The target is large ribosomal subunit protein bL21 from Chloroflexota. Its site is a stretch of strands and loops that combines exposed backbone, hydrophobic side chains, an acidic turn and an arginine.

Target sequence: MKFAILEVGSQQVRAEEGSIITVNRMPQNEGDVVDFPAMLISDDDNVYIGRPIVEGSKVSGTILSHERSAKTLVFKYKPKKRYRRKQGHRQEITKIKIDEISIK

The binder is a nanobody, starting as: QVQLQESGGGLVQPGGSLRLSCAASGFTVEDYFMSWVRQAPGEGREWVSYILPRSDTTYYADSVKGRFTIARDNVKNTLYLLMDSLKSDDTAVYYCARSNYIPRQQYSEYRISVWGQGTQVTVSS

Folding the sequences together gives this model.
């Protein structure tokens, strides 16, 4: 089974070929195909480690949807309580289907 | 003769701990990309953890991160997998593996060249 460690914005995300990953909201539209830099690619017998990116690799995915997380309330620090509250911490997310992980 | 021999597997209850050992002969463990790979019945192989040559840099599968620790003992020329908080999903044959470095200009490539025989880990209530 192929997987990669992708750099998506400031996140590092493990992704398998054919799987759906969830990342922070991306600006592309549903149906758009996006390429991702891979920091690591693992195949059955091989591991490829980038310096810092595995150059010559192809990791592509299709934007499936943009959603809001129902998970809420991330405590950023010990609350003295809620003084500055944000308008509800619903993280905007993007779901992406990973179409291809290949090298060369 | 390059060989890897695993030991330390067995039957353990959920929540239990095991230490797997992989004794290497014919080469120096510190000089190689070393890994643990597991295979559950009816499933493909899964990388569990690896450690880079001459480095403390390690990687873990998400399914074991925080519970398993890969380590090597350069005096004994032995690779270890310390497994804590074991779950039924950890039941598998665990293989120690050595990878050869393949030089590339733009990344590091490692390919498994030697497998151990495997040791059975069974987590059952």
């Amino acid at each position: 089974m192929k997987f990669a460690i992708l750099e998506v914005g400031s996140q590092q995300v493990r992704a398998e070929e054919g799987s759906i990953i969830t990342v922070n909201r991306m600006p592309q539209n549903e149906g758009d195909v996006v390429d991702f830099p891979a920091m690591l690619i693992s195949d059955d017998d091989n591991v490829y480690i980038g310096r810092p990116i595995v150059e010559g690799s192809k990791v592509s995915g299709t934007i499936l949807s943009h959603e809001r997380s129902a998970k809420t309330l991330v405590f950023k620090y010990k609350p003295k309580k809620r003084y500055r509250r944000k308008q509800g911490h619903r993280q905007e997310i993007t779901k992406i289907k990973i179409d291809e992980i290949s090298i060369k | 003769q390059v060989q890897l021999q695993e030991s330390g597997g067995g039957l353990v209850q959920p929540g239990g701990s095991l230490r797997l050992s992989c004794a290497a002969s014919g080469f120096t463990v510190e000089d190689y990309f070393m890994s643990w790979v597991r295979q559950a019945p009816g499933e493909g192989r899964e990388w569990v953890s690896y450690i880079l040559p001459r480095s403390d840099t390690t990687y873990y599968a998400d399914s074991v991160k925080g519970r398993f620790t890969i380590a090597r003992d350069n005096v004994k020329n032995t690779l270890y997998l310390l497994m804590d908080s074991l779950k039924s999903d950890d039941t598998a044959v665990y293989y120690c593996a050595r990878s050869n470095y393949i030089p590339r200009q733009q990344y590091s490539e490692y390919r498994i060249s030697v497998w151990g025989q495997g040791t059975q880990v069974t987590v059952s209530s």

None of these binders has been made or tested, so structures and outcomes alike are predictions. Residues are numbered sequentially along each chain, not by an antibody scheme.

The binder's CDR3 loop runs alongside target Asp45 to Arg51, with CDR1, CDR2 and framework residues adding contacts. Each variant is compared with the current lead, initially the starting design.

## Variant 1: Tyr110Asn

Does Tyr110Asn in CDR3 strengthen binding to the target?

Result: No, predicted binding gets much weaker. Binder Tyr110 forms a backbone hydrogen bond with target Val47 and rests against target Ile49. With asparagine, no reliable pose emerges. Asparagine has the same backbone groups, so the missing ring is the likely cause.

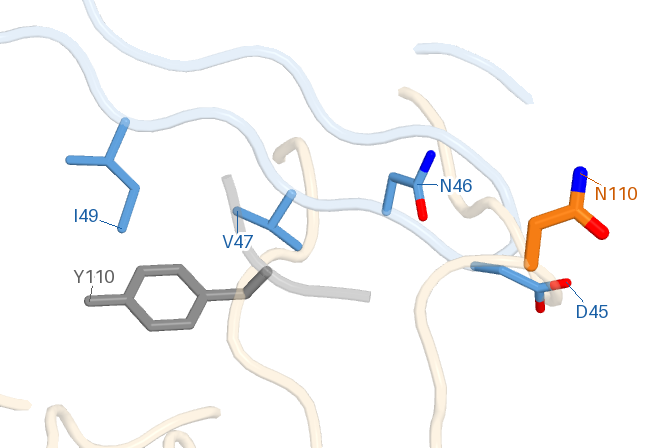
Tyr110Asn is overlaid on the lead's pose, with the old side chain gray, the new one orange, and target Asp45, Asn46, Val47 and Ile49 blue. Dashes in these pictures mark polar contacts in a single prediction; the text goes by what most predictions agree on, which may be fewer bonds.

## Variant 2: Tyr101Trp

May I ask whether Tyr101Trp in CDR3 is bad news for binding?

Result: Yes, it's very bad news for predicted binding. The tyrosine hydrogen-bonds to target Arg51, while the variant cannot be placed with confidence. Tryptophan is bulkier and has no hydroxyl to accept that bond, which may explain the loss.

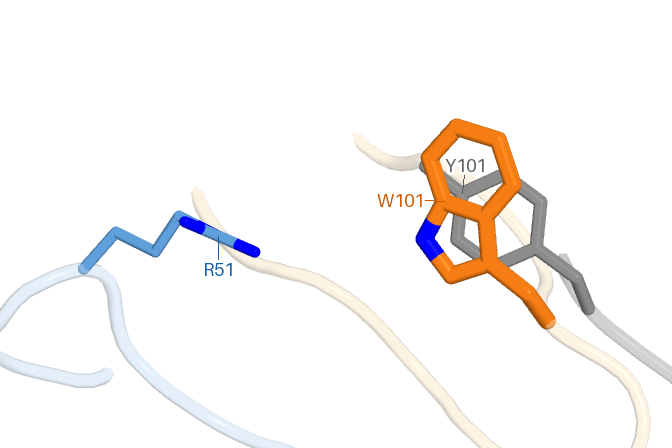
Tyr101Trp is shown with target Arg51.

## Variant 3: Arg104Asp

Does Arg104Asp in CDR3 disrupt association with the target?

Result: Yes, modelled association is severely disrupted. The arginine only grazes target Arg51, yet aspartate leaves the pose uncertain. The contacts don't explain so large an effect.

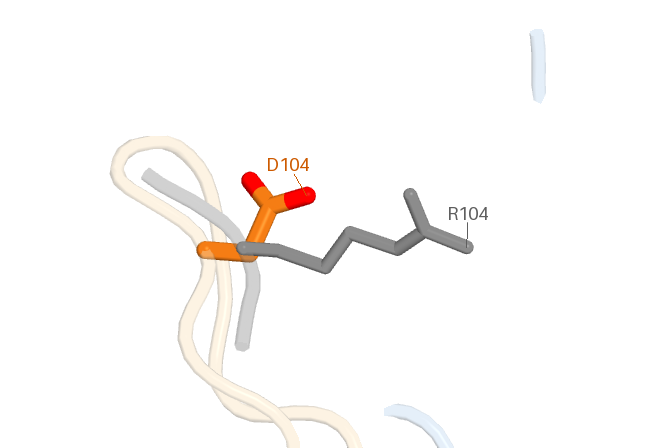
Arg104Asp is shown with no target residue close enough to draw.

## Variant 4: Ser108Glu

Does Ser108Glu in CDR3 strengthen binding?

Result: No, predicted binding stays about the same. Serine pairs its backbone with target Ile49 and hydrogen-bonds to target Arg51. Glutamate keeps the pairing, leans on Ile49 and forms a salt bridge with Arg51. The cost of ordering a long, flexible side chain may cancel these gains, and the current lead keeps serine.

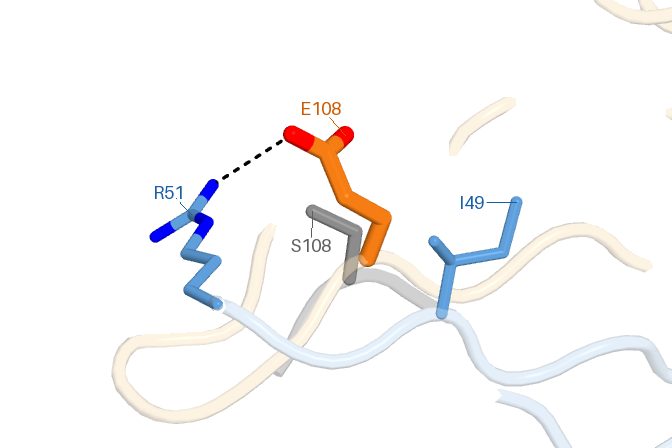
Ser108Glu is shown with target Ile49 and Arg51.

## Variant 5: Arg104Pro

Is Arg104Pro in CDR3 bad news for binding?

Result: Yes, the prediction is very bad news. Arginine's contact with target Arg51 is marginal, but proline gives no dependable pose. Since aspartate also fares badly, this position may matter for the loop's shape.

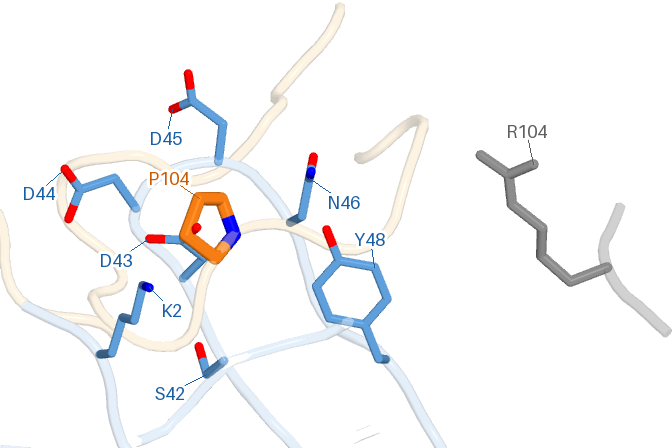
Arg104Pro is overlaid on the lead's pose, with target residues including Asp43, Asp44 and Asp45.

## Variant 6: Tyr107Gly

Does Tyr107Gly in CDR3 disrupt association?

Result: Yes, predicted association is badly disrupted. The tyrosine lies against target Tyr48, Val54 and Ile103, and with glycine the binder has no convincing placement. Glycine probably both uncovers this hydrophobic patch and loosens the loop.

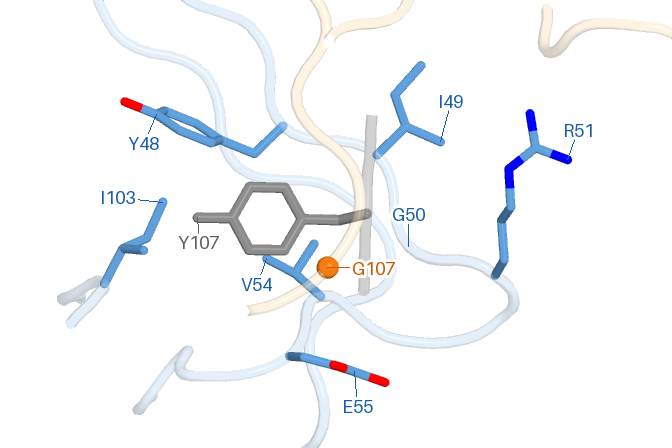
Tyr107Gly is shown with target residues including Tyr48, Val54 and Ile103.

## Variant 7: Tyr59Trp

Does Tyr59Trp in CDR2 strengthen binding?

Result: No, computed binding gets far weaker. The tyrosine sits against target Leu40, whereas tryptophan yields no trustworthy pose. Its larger ring system may not fit there.

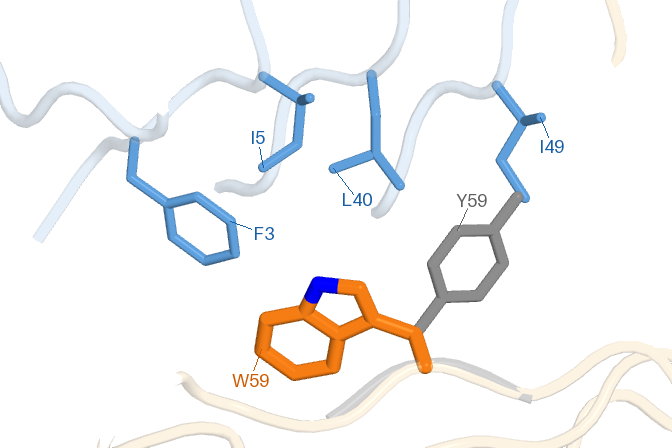
Tyr59Trp is overlaid on the lead's pose, with target Phe3, Ile5, Leu40 and Ile49.

## Variant 8: Tyr59Val

Might Tyr59Val, at the same binder position, be bad news?

Result: Yes, it's bad news for predicted binding, though less so than tryptophan. The pose is again uncertain, and valine may be too short to replace tyrosine against target Leu40. Together, the two swaps suggest that shape matters here beyond hydrophobicity alone.

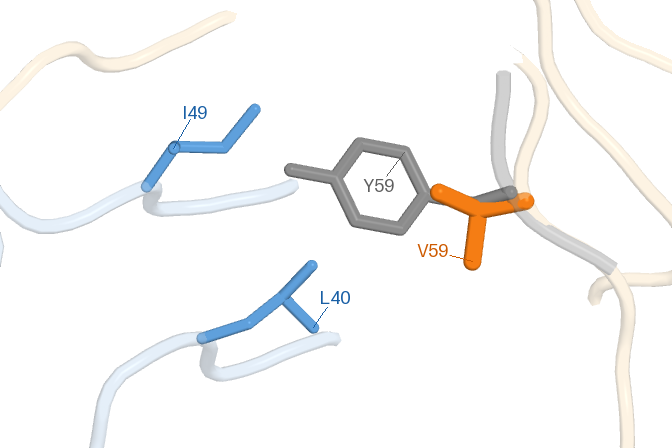
Tyr59Val is shown with target Leu40 and Ile49.

## Variant 9: Glu109His

Does Glu109His in CDR3 disrupt association?

Result: No, predicted association is promoted, and this variant becomes the current lead. Glutamate rests on target Tyr48. Histidine keeps that contact and adds both packing and a hydrogen bond with target Asn46. These contacts probably help, as may removing a negative charge near the target's acidic turn.

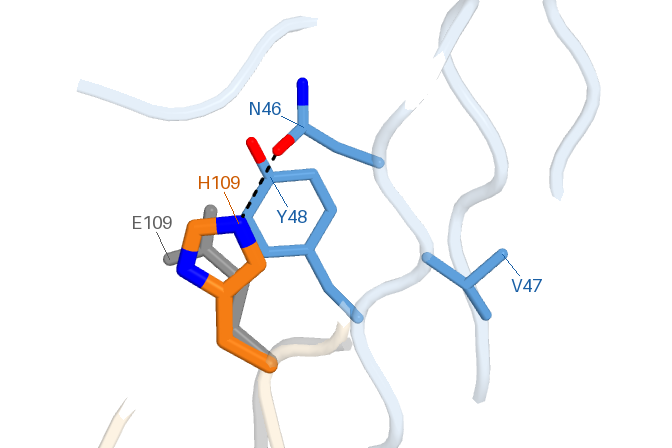
Glu109His is shown with target Asn46, Val47 and Tyr48.

## Variant 10: Tyr50Asn

Does Tyr50Asn in CDR2 strengthen binding?

Result: No, modelled binding gets weaker. In the current lead, this tyrosine hydrogen-bonds to target Ser42 and presses on target Val47. Asparagine makes no lasting target contact, presumably because it cannot reach.

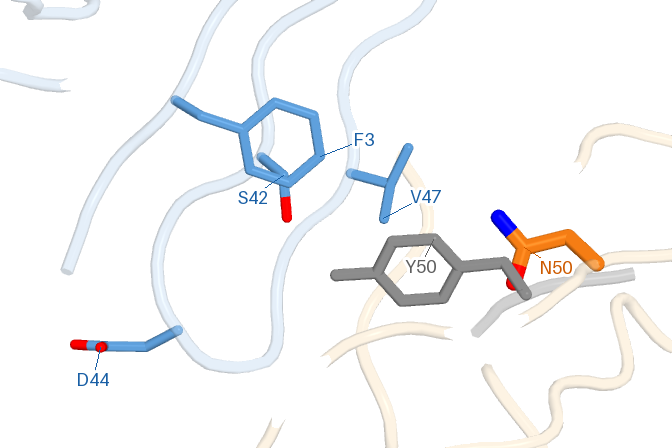
Tyr50Asn is shown with target Phe3, Ser42, Asp44 and Val47.

## Variant 11: Ile112Pro

May I ask whether Ile112Pro in CDR3 is bad news for binding?

Result: Yes, it's predicted to be bad news. Isoleucine touches target Asp45 and shares a backbone hydrogen bond with it. Proline still touches but loses the bond, and binder Arg111 loses its contact with target Asn46. Proline has no backbone NH to donate, which likely frays this end of the pairing.

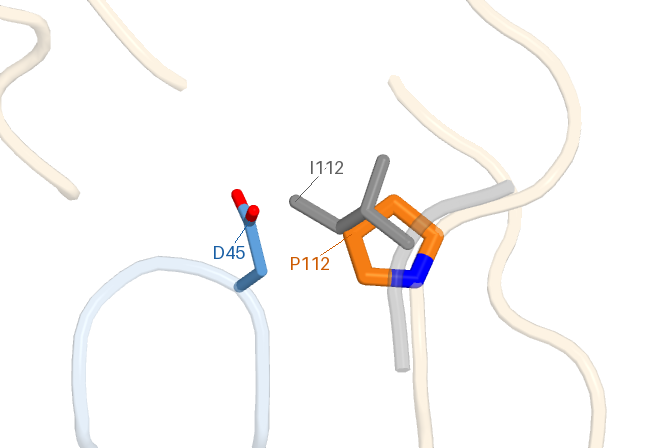
Ile112Pro is shown with target Asp45.

## Variant 12: Tyr107Phe

Does Tyr107Phe in CDR3 disrupt association?

Result: No, computed association is essentially unaffected. Both rings lie against target Tyr48 and Val54, so the hydroxyl appears dispensable. The current lead keeps tyrosine.

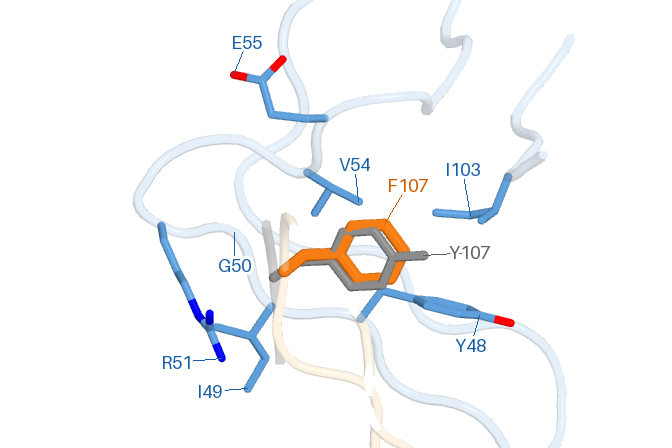
Tyr107Phe is shown with target residues including Tyr48 and Val54.

## Variant 13: Tyr107Val

Does Tyr107Val in CDR3 strengthen binding?

Result: No, predicted binding gets weaker. Valine retains the contacts with target Tyr48 and Val54 and even adds target Ile49. A small branched side chain probably covers this patch less well than a flat ring, despite the extra neighbour.

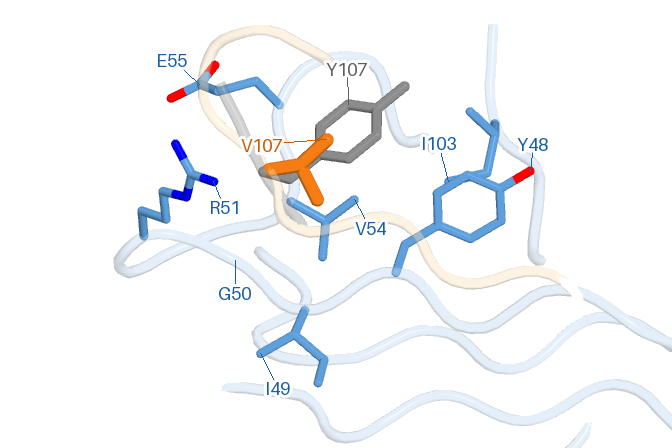
Tyr107Val is shown with target residues including Tyr48, Ile49 and Val54.

## Variant 14: Arg104Asp

Is Arg104Asp bad news now that the binder carries His109?

Result: Yes, it's again very bad news for predicted binding. As before, arginine only brushes target Arg51 and aspartate gives no reliable pose. The repeat supports an indirect role for the binder's arginine that its contacts don't reveal.

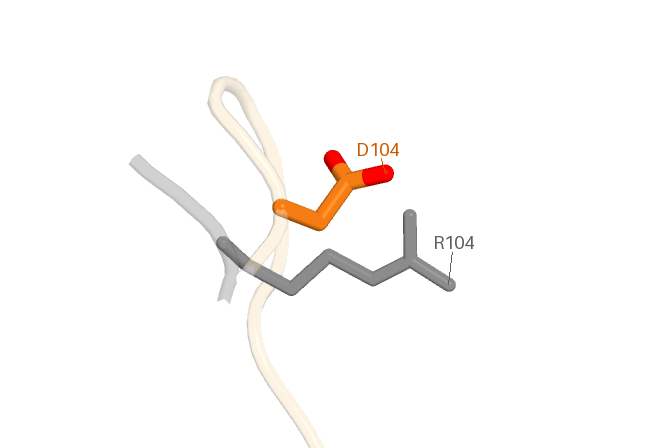
Arg104Asp is overlaid on the lead's pose, with no target residue near enough to draw.

## Variant 15: Ser108Phe

Does Ser108Phe in CDR3 disrupt association?

Result: No, modelled association is about the same, and the swap is not kept. Backbone pairing with target Ile49 survives, while the hydrogen bond to target Arg51 gives way to packing against both residues. The trade appears roughly even.

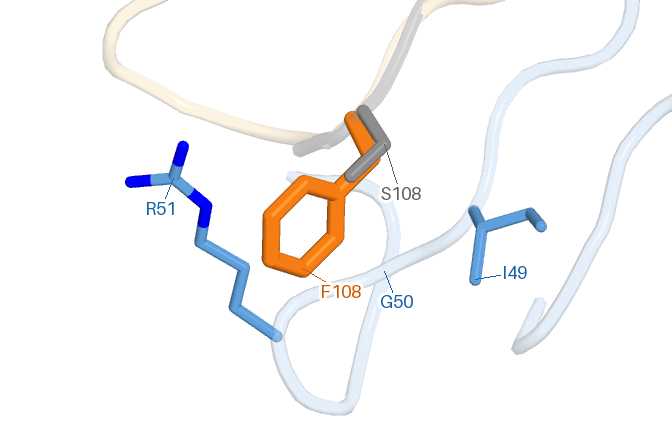
Ser108Phe is shown with target Ile49, Gly50 and Arg51.

## Variant 16: Gln105Pro

Does Gln105Pro in CDR3 strengthen binding?

Result: Yes, it strengthens predicted binding and joins His109 in the current lead. Glutamine and proline both merely skim target Arg51, so contacts don't explain the gain. Proline restricts the backbone and may hold the loop nearer its bound shape.

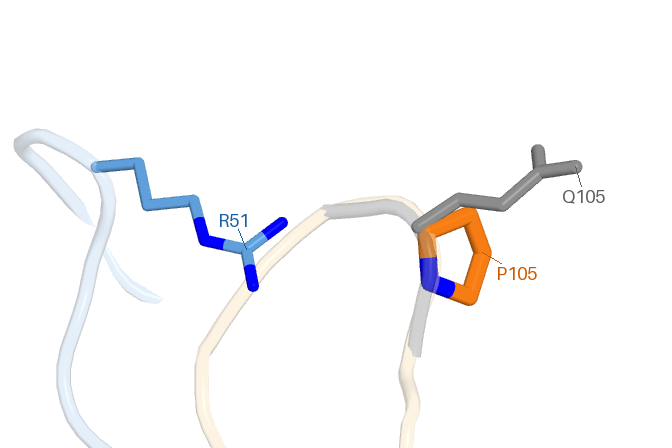
Gln105Pro is shown with target Arg51.

## Variant 17: Tyr107Asn

Would Tyr107Asn in CDR3 be bad news for binding?

Result: Yes, the computed outcome is very bad news. Tyrosine's packing against target Tyr48 and Val54 dwindles to glancing contact. Elsewhere, binder Tyr59 loses contact with target Ile5, and binder Tyr101 loses its hydrogen bond to target Arg51. A small polar residue on this patch seems to unsettle the wider interface.

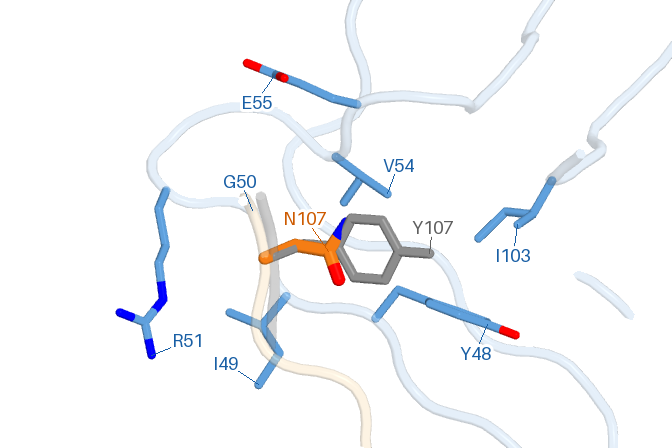
Tyr107Asn is shown with target residues including Tyr48, Arg51 and Val54.

## Variant 18: Ser108Asp

Does Ser108Asp in CDR3 disrupt association?

Result: No, predicted association is promoted, and the swap enters the current lead. Aspartate preserves backbone pairing with target Ile49 and replaces serine's hydrogen bond to target Arg51 with a salt bridge. Glutamate forms that bridge without a gain, so aspartate's shorter side chain may place the charge better. However, glutamate's result comes from an earlier lead, which clouds the comparison.

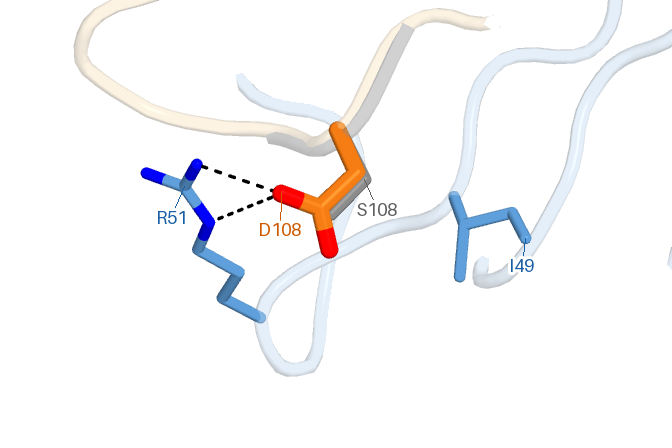
Ser108Asp is shown with target Ile49 and Arg51.

## What this target wants

The best design combines Gln105Pro, Ser108Asp and Glu109His. It has a confidently modelled interface and is predicted to bind far better than the start.

Final sequence: QVQLQESGGGLVQPGGSLRLSCAASGFTVEDYFMSWVRQAPGEGREWVSYILPRSDTTYYADSVKGRFTIARDNVKNTLYLLMDSLKSDDTAVYYCARSNYIPRPQYDHYRISVWGQGTQVTVSS

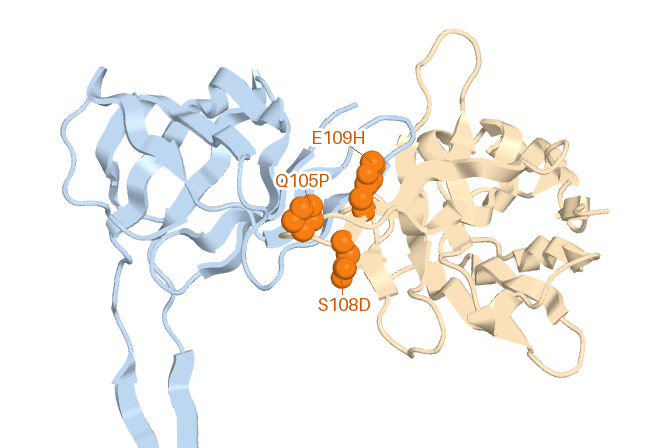
The whole final complex shows the target in pale blue and the binder in pale orange, with side chains that differ from the start as orange spheres.

The predictions favor a CDR3 that pairs with the target like an extra strand, with binder positions 108, 110 and 112 bonding to the backbone of target Ile49, Val47 and Asp45. Along that stretch, they favor histidine at 109 against target Asn46 and Tyr48. Binder position 108 tolerates varied side chains, but aspartate does best, joining binder Tyr101 in holding target Arg51. In the final model, the backbone of binder residues 104, 105 and 107 also bonds to that arginine.

Aromatic side chains are favored on the hydrophobic surfaces: tyrosine or phenylalanine at binder position 107 over target Tyr48 and Val54, and binder Tyr110, Tyr50 and Tyr59 over target Ile49, Val47 and Leu40, respectively.

The predictions argue against shrinking these rings, placing tryptophan at binder positions 59 or 101, or replacing binder Arg104 with aspartate. Proline depends on its place in the binder's loop: it is favored at 105, but disfavored at 104 and at 112, where it removes a backbone hydrogen bond.